# Reading the interface of a minibinder for UPF0342 protein FC21_GL001293

Target, the Limosilactobacillus UPF0342 protein FC21_GL001293: MEEKTNMVNIFDTANELAHQMVETDEYKELKAAVEALKADEIAVKLFREFQSSQAAAQQKAAQGTELSEDEMNKIQDMAKQVSAQPSIVKLMEKEQRMNQMIQQIDQNVTSPIRGLYADLFEAPADK

Starting binder, 71 residues: PSIEDYKREAELNERLAKEIGGKRAEKVARRLRRVLDELEKDGAPEQVARQIFPIFAPNFLIVLRKDLANQ

Backbone model:
């Protein structure tokens, strides 16, 4: 590393965060759940279809387009099938735990930015 | 949020749609409530309900807005 600068490089710090991320229990458990899912070809196909249906529904919502009856029926049917797949359910649990960690990181990183605006707002009780 | 929280929201949406005469929105909200009821009765993990609600909830708002525009 070249020594020369008072400048910080936040992207080097982000890279180090990624390296530490893979050492967390959250990451290790998510990885194990992904590997367990990959060992079940039927569950993998269902997981992909379910995720694809969520993405399509989000895209339609952004466009102001209703879901059709057939689309809702399909999603409902897939929900029942997903509930019967322990590997998918376990993966969803680990994804949620990982998302909670990501949200904590986001809060920590953005806290100084929110601090810039603190003096612009009245105390909550005034409104 | 728990599966019970999601069921309560679906139930409130159903009542709102009924009160303002949004018939299609009422049907959509009732469907989500029934889906959540069935998942709970069948012992489905709460994680599945957490994935289902964000799929159907935006659709309810879209249908409700269109129902109101047609009145």
């Amino acid at each position: 590393m070249e020594e020369k600068t008072n400048m910080v490089n936040i992207f080097d710090t982000a890279n180090e965060l990624a390296h530490q991320m893979v050492e967390t229990d959250e990451y290790k458990e998510l990885k194990a759940a992904v590997e367990a899912l990959k060992a079940d070809e039927i569950a993998v196909k269902l997981f992909r279809e379910f995720q694809s249906s969520q993405a399509a529904a989000q895209q339609k919502a952004a466009q102001g387009t209703e879901l059709s009856e057939d689309e809702m029926n399909k999603i409902q049917d897939m929900a029942k099938q997903v509930s019967a797949q322990p590997s998918i359910v376990k993966l969803m649990e680990k994804e949620q735990r990982m998302n909670q960690m990501i949200q904590q990181i986001d809060q920590n990183v953005t806290s100084p930015i929110r601090g810039l605006y603190a003096d612009l707002f009245e105390a909550p009780a005034d409104k | 949020p728990s599966i019970e929280d999601y069921k309560r929201e679906a139930e409130l949406n159903e009542r709102l749609a009924k009160e303002i005469g949004g018939k299609r929105a009422e049907k959509v909200a009732r469907r989500l409530r029934r889906v959540l009821d069935e998942l709970e009765k069948d012992g489905a993990p709460e994680q599945v309900a957490r994935q289902i609600f964000p799929i159907f909830a935006p659709n309810f708002l879209i249908v409700l807005r269109k129902d109101l525009a047609n009145q």

The site was mostly helical. Target Phe50, Met72, Ile75, Ala79, Val89 and Met92 offered nonpolar surface, bordered by polar residues such as Gln54, Glu69, Gln76 and Lys80 and by a loop from Gly64 to Leu67. The binder met it with its second and third helices and the loop joining them.

None of these binders was made or assayed; every structure and binding effect is a prediction. Each mutant was compared with the parent, the best design up to that point. Mutations always refer to the binder.

## 1. Val48Leu, Val63Ile and Lys66Tyr

With these three helix 3 mutations, predicted binding was essentially unchanged. Leu48 traded target Ala79 for Phe50, Val82 and Ser83 while keeping Met92. Ile63 still lay against target Glu66, but Tyr66 gave up the lysine's salt bridge to that residue. Gains and losses may have cancelled. The starting design remained the parent.

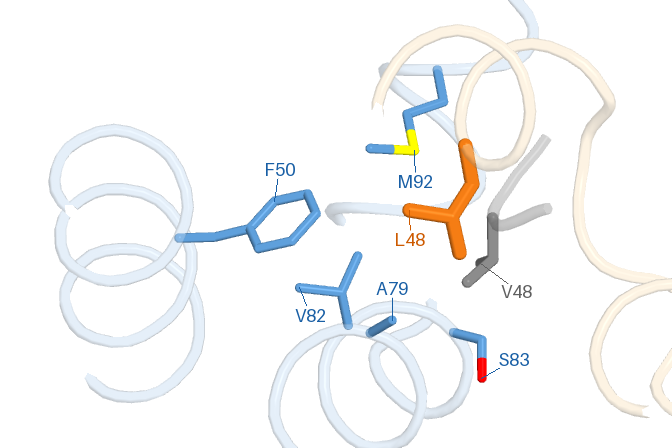
Val48Leu near target Phe50, Val82 and Met92, with the old side chain gray, the new one orange and target residues blue. Only one of the repeated predictions is pictured each time, with dashes for its possible hydrogen bonds; the text follows the consensus of the predictions, so the two can differ.

## 2. Asp42Met and Gln51Ala

This mutant was predicted to bind more tightly. In helix 2, Asp42 had made no lasting contact, whereas the longer, nonpolar Met42 lay against target Lys80 and Ser83. In helix 3, Ala51 kept target Phe50 but lost the hydrogen bond to Gln54. Binder Glu38 and Leu39 also gained packing, on target Lys80 and Ala79 respectively, suggesting that helix 2 sat more snugly. Neither mutation was tried alone, and both were carried forward.

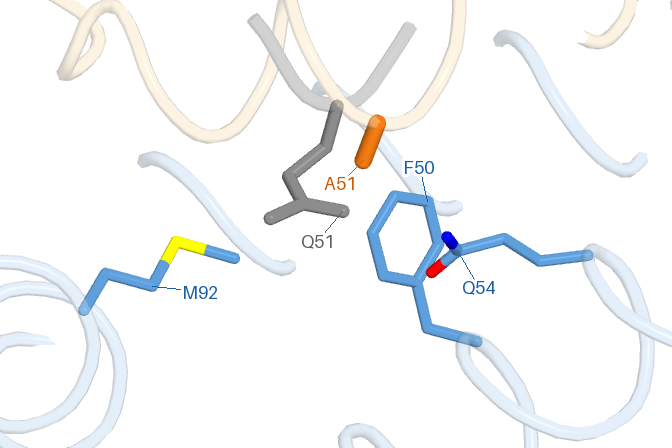
Gln51Ala beside target Phe50, Gln54 and Met92.

## 3. Met42Arg, Phe56Tyr and Asn59Ser

Computed binding went down sharply. Arg42 lost target Ser83 and placed a positive side chain against Lys80. Tyr56 kept target Met72 but lost Ile75. The shorter Ser59 only grazed target Leu67, without asparagine's hydrogen bond to its backbone. Any of these losses could have mattered, and the mutant was set aside.

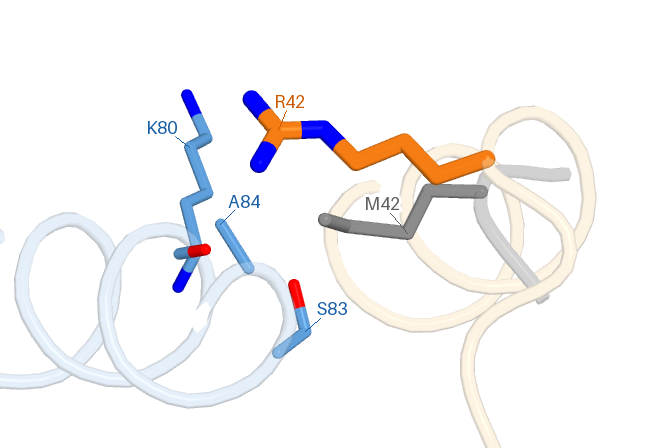
Met42Arg near target Lys80 and Ser83.

## 4. Glu38Lys, Ile55Tyr and Lys66Arg

The combination was predicted to weaken binding greatly, so the parent stayed. Lys38 replaced a salt bridge to target Lys80 with a close approach of like charges, a plausible penalty. Tyr55 touched the same residues as isoleucine had. Arg66 left target Glu66 for a hydrogen bond to the Gly64 backbone.

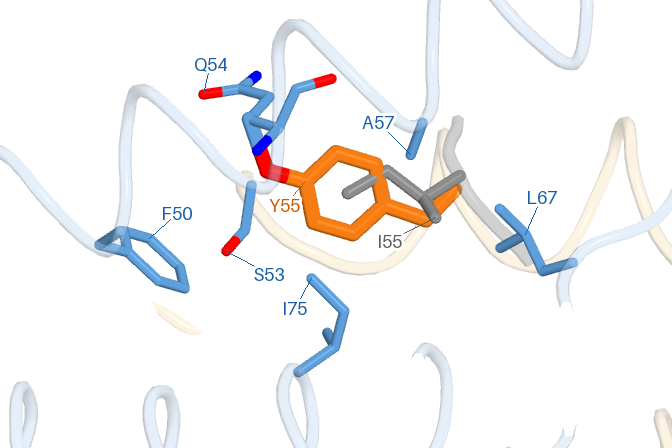
Ile55Tyr among target Gln54, Ala57 and Ile75.

## 5. Met42Tyr, Ala51Thr and Asn59Val

This mutant ranked far worse and was dropped. Tyr42 kept methionine's partners, and Thr51 added target Gln54 to its contact with Phe50. Val59 still touched target Leu67, but a hydrocarbon side chain cannot hydrogen-bond to the backbone. Binder Ile55 also lost target Ala57, so the bulkier residue at 51 may have unsettled helix 3.

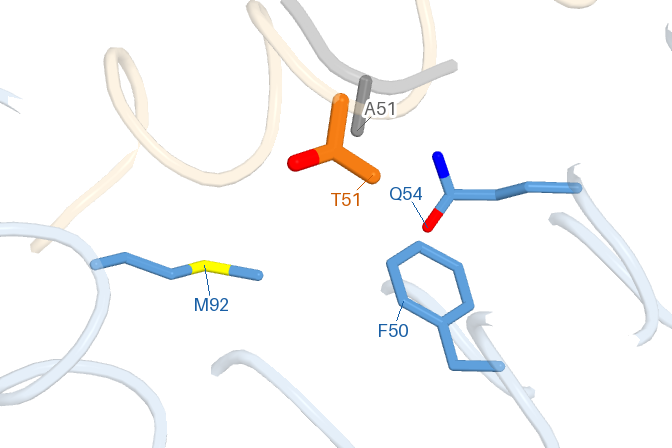
Ala51Thr next to target Phe50 and Gln54.

## 6. Val48Glu, Arg50Lys and Ile52Val

Predicted binding was greatly reduced, and no reliable bound arrangement emerged. In the parent, Val48 had rested on target Ala79 and Met92, Ile52 had touched Phe50, and Arg50 had only brushed Gln96. Burying a carboxylate in that nonpolar patch was a likely cost, though no new contacts could be read. Nothing was kept.

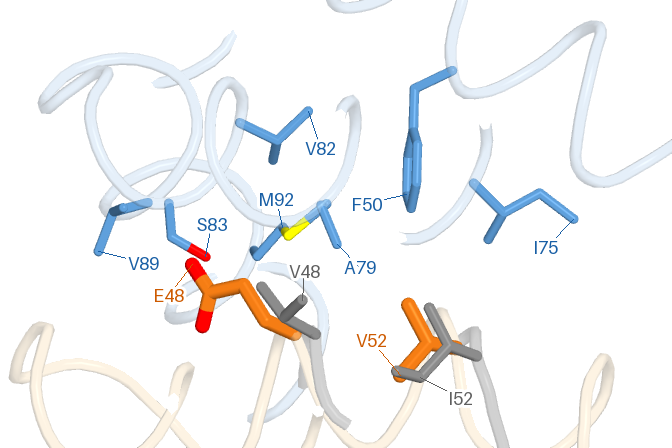
Val48Glu and Ile52Val, with target Phe50, Ala79 and Met92.

## 7. Glu38Trp, Ile62His and Val63Lys

The mutant ranked far below the parent and could not be placed on the target with confidence. Tryptophan could not replace the Glu38 salt bridge to target Lys80. Ile62 and Val63 had lain against the target loop, which polar replacements may have suited poorly. The parent was retained.

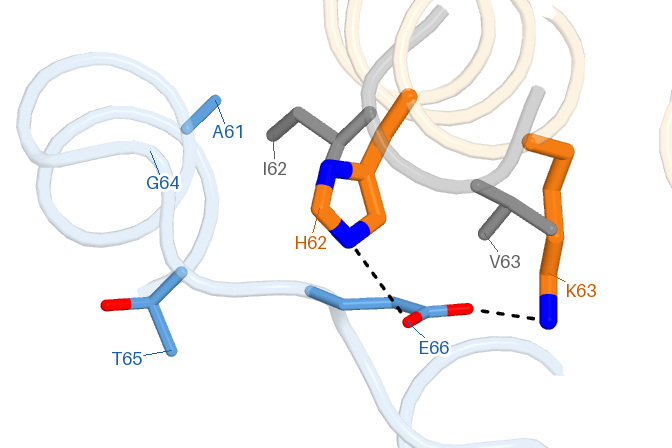
Ile62His and Val63Lys by target Gly64, Thr65 and Glu66.

## 8. Arg24Glu, Glu46Gln and Ala51Ile

Computed binding fell steeply, and the mutant was discarded. The binder shifted on the target. Glu24 lost arginine's salt bridge to target Glu66, and binder Lys66 no longer packed on that residue. Position 46 made no stable contact in either form. Ile51 still touched target Phe50, but its bulk may have contributed to the shift.

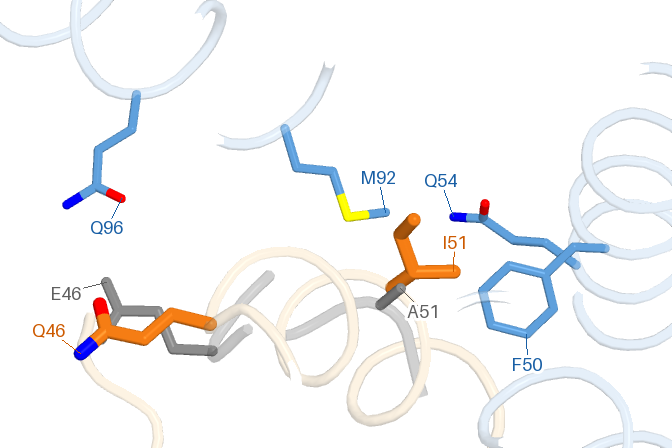
Ala51Ile and Glu46Gln, with target Phe50, Gln54 and Gln96.

## 9. Val35Tyr and Gln47Arg

The pair was predicted to bind more weakly and was not kept. Valine had touched target Gln76; Tyr35 also reached Ala79 and Lys80 and hydrogen-bonded to the target backbone, while binder Leu39 lost Ala79. Arg47 stayed on target Met92 but exchanged a hydrogen bond to Gln96 for a salt bridge to Glu95. These largely favorable-looking contacts did not readily explain the decline.

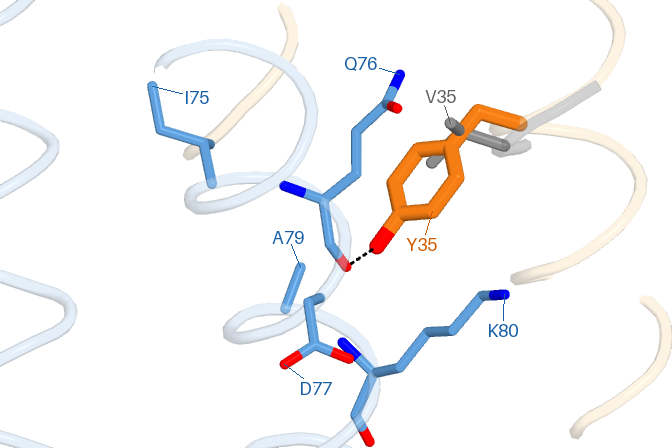
Val35Tyr near target Gln76, Ala79 and Lys80.

## 10. Pro45Ala, Val48Ile and Ile62Arg

Predicted binding was much reduced, leaving the parent in place. In the binder loop, Ala45 touched target Met92 instead of Val89 and lacked proline's rigidity. Ile48 added target Val82 and Ser83. Arg62 kept only target Gly64, losing Thr65 and Glu66. The changes at 45 and 62 may have outweighed the extra packing at 48.

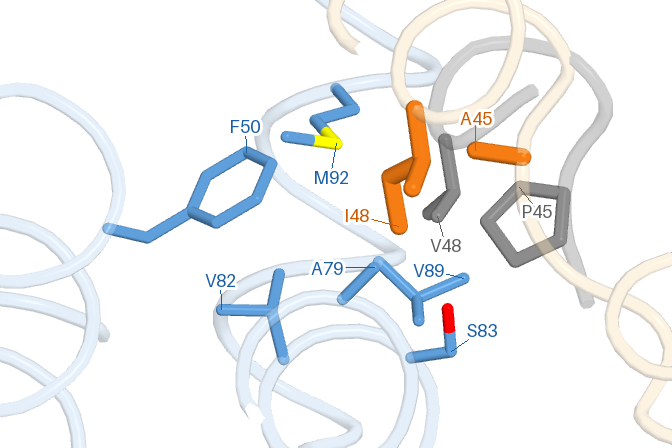
Val48Ile and Pro45Ala, with target Val82, Val89 and Met92.

## 11. Met42Ala, Ile55Asp and Val63Phe

These mutations were predicted to weaken binding severely and were rejected. Ala42 no longer reached target Lys80 or Ser83. Asp55 hydrogen-bonded to target Gln54 but put a charge against the nonpolar Ala57 and Ile75, probably at a desolvation cost. Phe63 still touched target Glu66, which lost its salt bridge to binder Arg24.

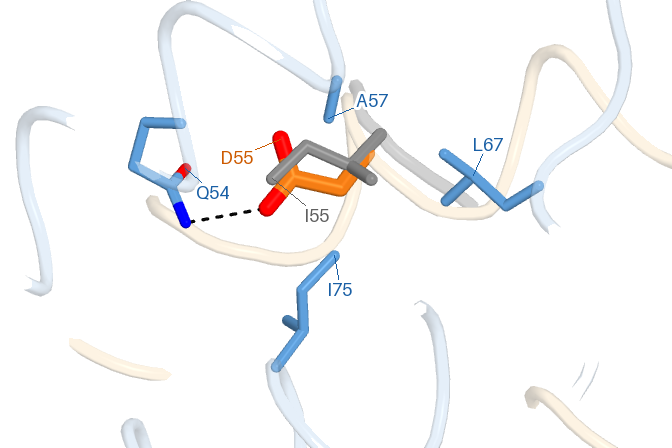
Ile55Asp among target Gln54, Ala57 and Ile75.

## 12. Arg31Val, Glu46Arg and Gln47Tyr

The design ranked far worse, and its binding mode was uncertain. In helix 2, Arg31 had formed a salt bridge with target Glu69, packed on Met72 and hydrogen-bonded to Asn73 and Gln76. Valine lacks both the reach and the polar groups for this, making it a prime suspect. However, Gln47 had also engaged target Met92 and Gln96, whereas Glu46 had no regular partner. The parent stayed.

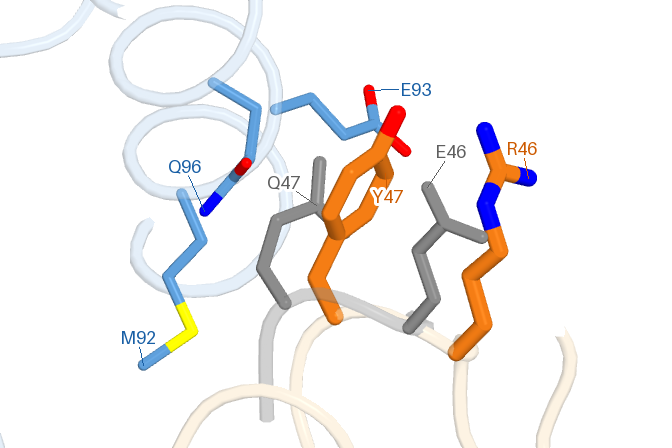
Gln47Tyr and Glu46Arg near target Met92, Glu93 and Gln96.

## 13. Val35Tyr, Pro54Gln and Arg65Glu

Predicted binding was improved, and this mutant became the parent. Tyr35 packed on target Gln76, as valine had. Positions 54 and 65 made no persistent target contact before or after. Elsewhere, binder Pro45 gained target Met92 and Ile52 gained Ala79, while Glu38 lost packing on Lys80 and Gln47 on Gln96.

Removing a proline from within helix 3 may have steadied it, but no mutant isolated that change. Tyr35 had also appeared in mutant 9, which ranked worse, so it could not simply be given the credit.

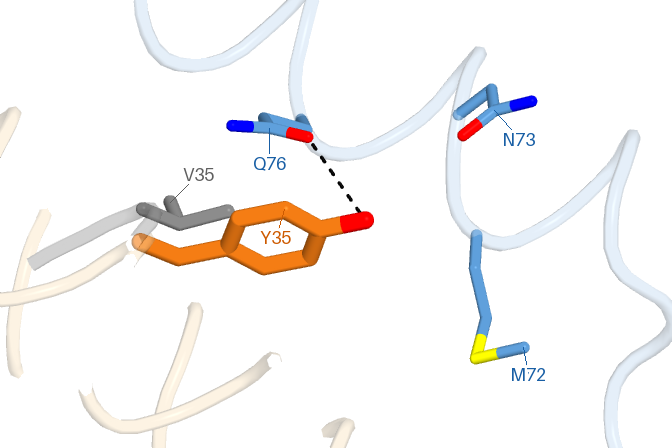
Val35Tyr beside target Met72, Asn73 and Gln76.

## 14. Gln47Arg and Pro58Gly

The mutant ranked about level with the new parent, which was retained. Arg47 lost glutamine's hydrogen bond to the target Met92 backbone but kept the packing, touched target Phe47 and formed a salt bridge with Glu95. This may have been an even trade. Gly58 gave up only a faint contact with target Ala61.

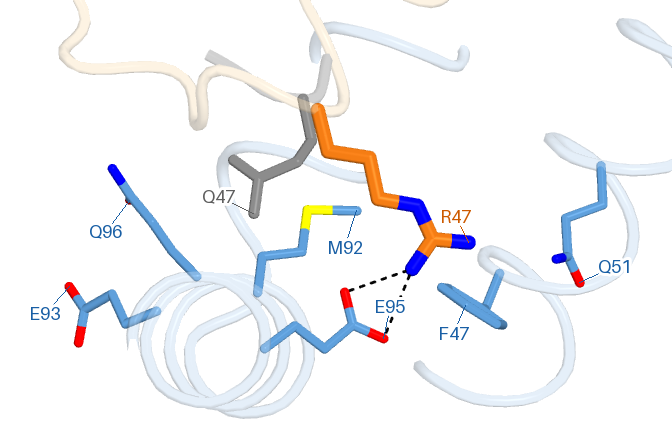
Gln47Arg near target Phe47, Met92 and Glu95.

## 15. Leu39Met, Glu46Tyr and Gln47Leu

Computed binding barely moved, so these were not carried forward. Met39 lost target Ala79, and the salt bridge from binder Glu38 to target Lys80 disappeared. Tyr46 packed on target Gln96, which glutamate had only skimmed. Leu47 lay against target Met92 and Glu95 without the backbone hydrogen bond. The new packing may have offset the losses.

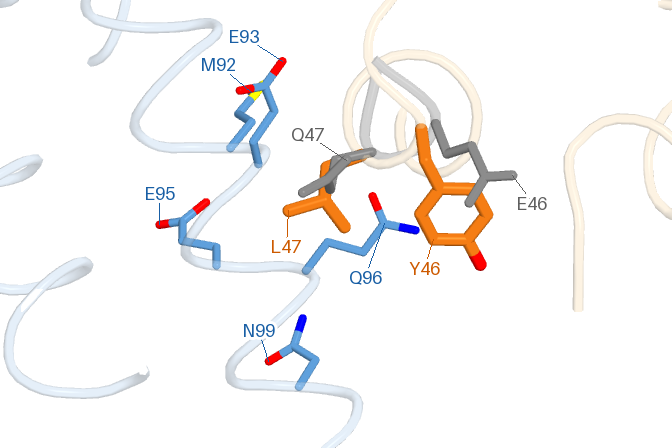
Gln47Leu and Glu46Tyr, with target Met92, Glu95 and Gln96.

## 16. Lys23Arg and Ile62Val

Predicted binding was about unchanged, and the parent stood. Neither residue at 23 engaged the target steadily. Val62 kept isoleucine's contacts with target Ala61, Gly64, Thr65 and Glu66, suggesting that a smaller branched hydrocarbon sufficed there.

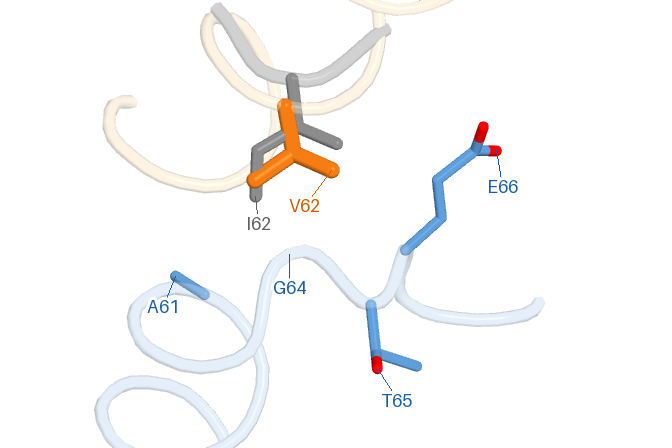
Ile62Val against target Ala61, Gly64, Thr65 and Glu66.

## 17. Leu39Thr, Pro45Ala and Asn59Phe

This mutant was predicted to bind far more weakly and was not adopted. Thr39 lost target Ala79, and Ala45 kept Val89 but lost Ser83 and Met92. Phe59 spread over target Ala57, Lys60, Ala61 and the loop, yet forfeited the hydrogen bond to the Leu67 backbone. Every replacement of Asn59 lost that bond and ranked far worse, though always alongside other mutations.

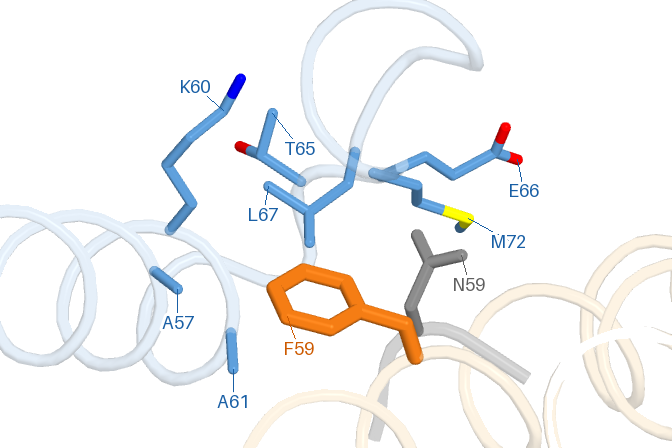
Asn59Phe among target Ala57, Lys60, Ala61 and Leu67.

## What the target wants from a binder

The best design was mutant 13, carrying Val35Tyr, Asp42Met, Gln51Ala, Pro54Gln and Arg65Glu. It ranked far better than the start, with a confidently predicted interface.

Final sequence: PSIEDYKREAELNERLAKEIGGKRAEKVARRLRRYLDELEKMGAPEQVARAIFQIFAPNFLIVLEKDLANQ

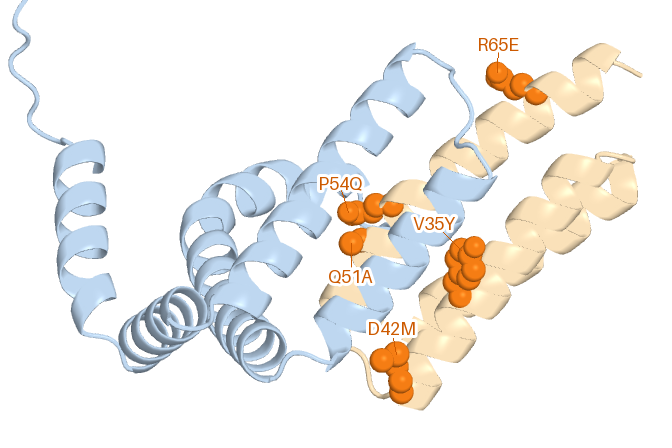
The final complex, with the target pale blue, the binder pale orange and side chains that differ from the start as orange spheres.

Because mutations came in groups, the preferences at single positions remained inferences. The predictions favored a nonpolar core, with binder Pro45, Val48, Ile52, Ile55 and Phe56 covering target Met72, Ile75, Ala79, Val89 and Met92. They also favored methionine at binder position 42, against target Lys80 and Ser83, and a small residue at 51, against Phe50.

Around that core, the best design paired binder Arg31 with target Glu69, Arg24 and Lys66 with Glu66, and Glu38 with Lys80. At the target loop, the predictions favored binder Asn59 for its hydrogen bond to the Leu67 backbone, and isoleucine or valine at 62. Binder position 47 appeared more tolerant, accepting arginine or leucine.

The predictions argued against acidic residues at binder positions 48 and 55, charge reversals at 24 and 38, larger side chains at 51, and replacing Arg31, Pro45 or Asn59. Extra contacts alone did not ensure better predicted binding.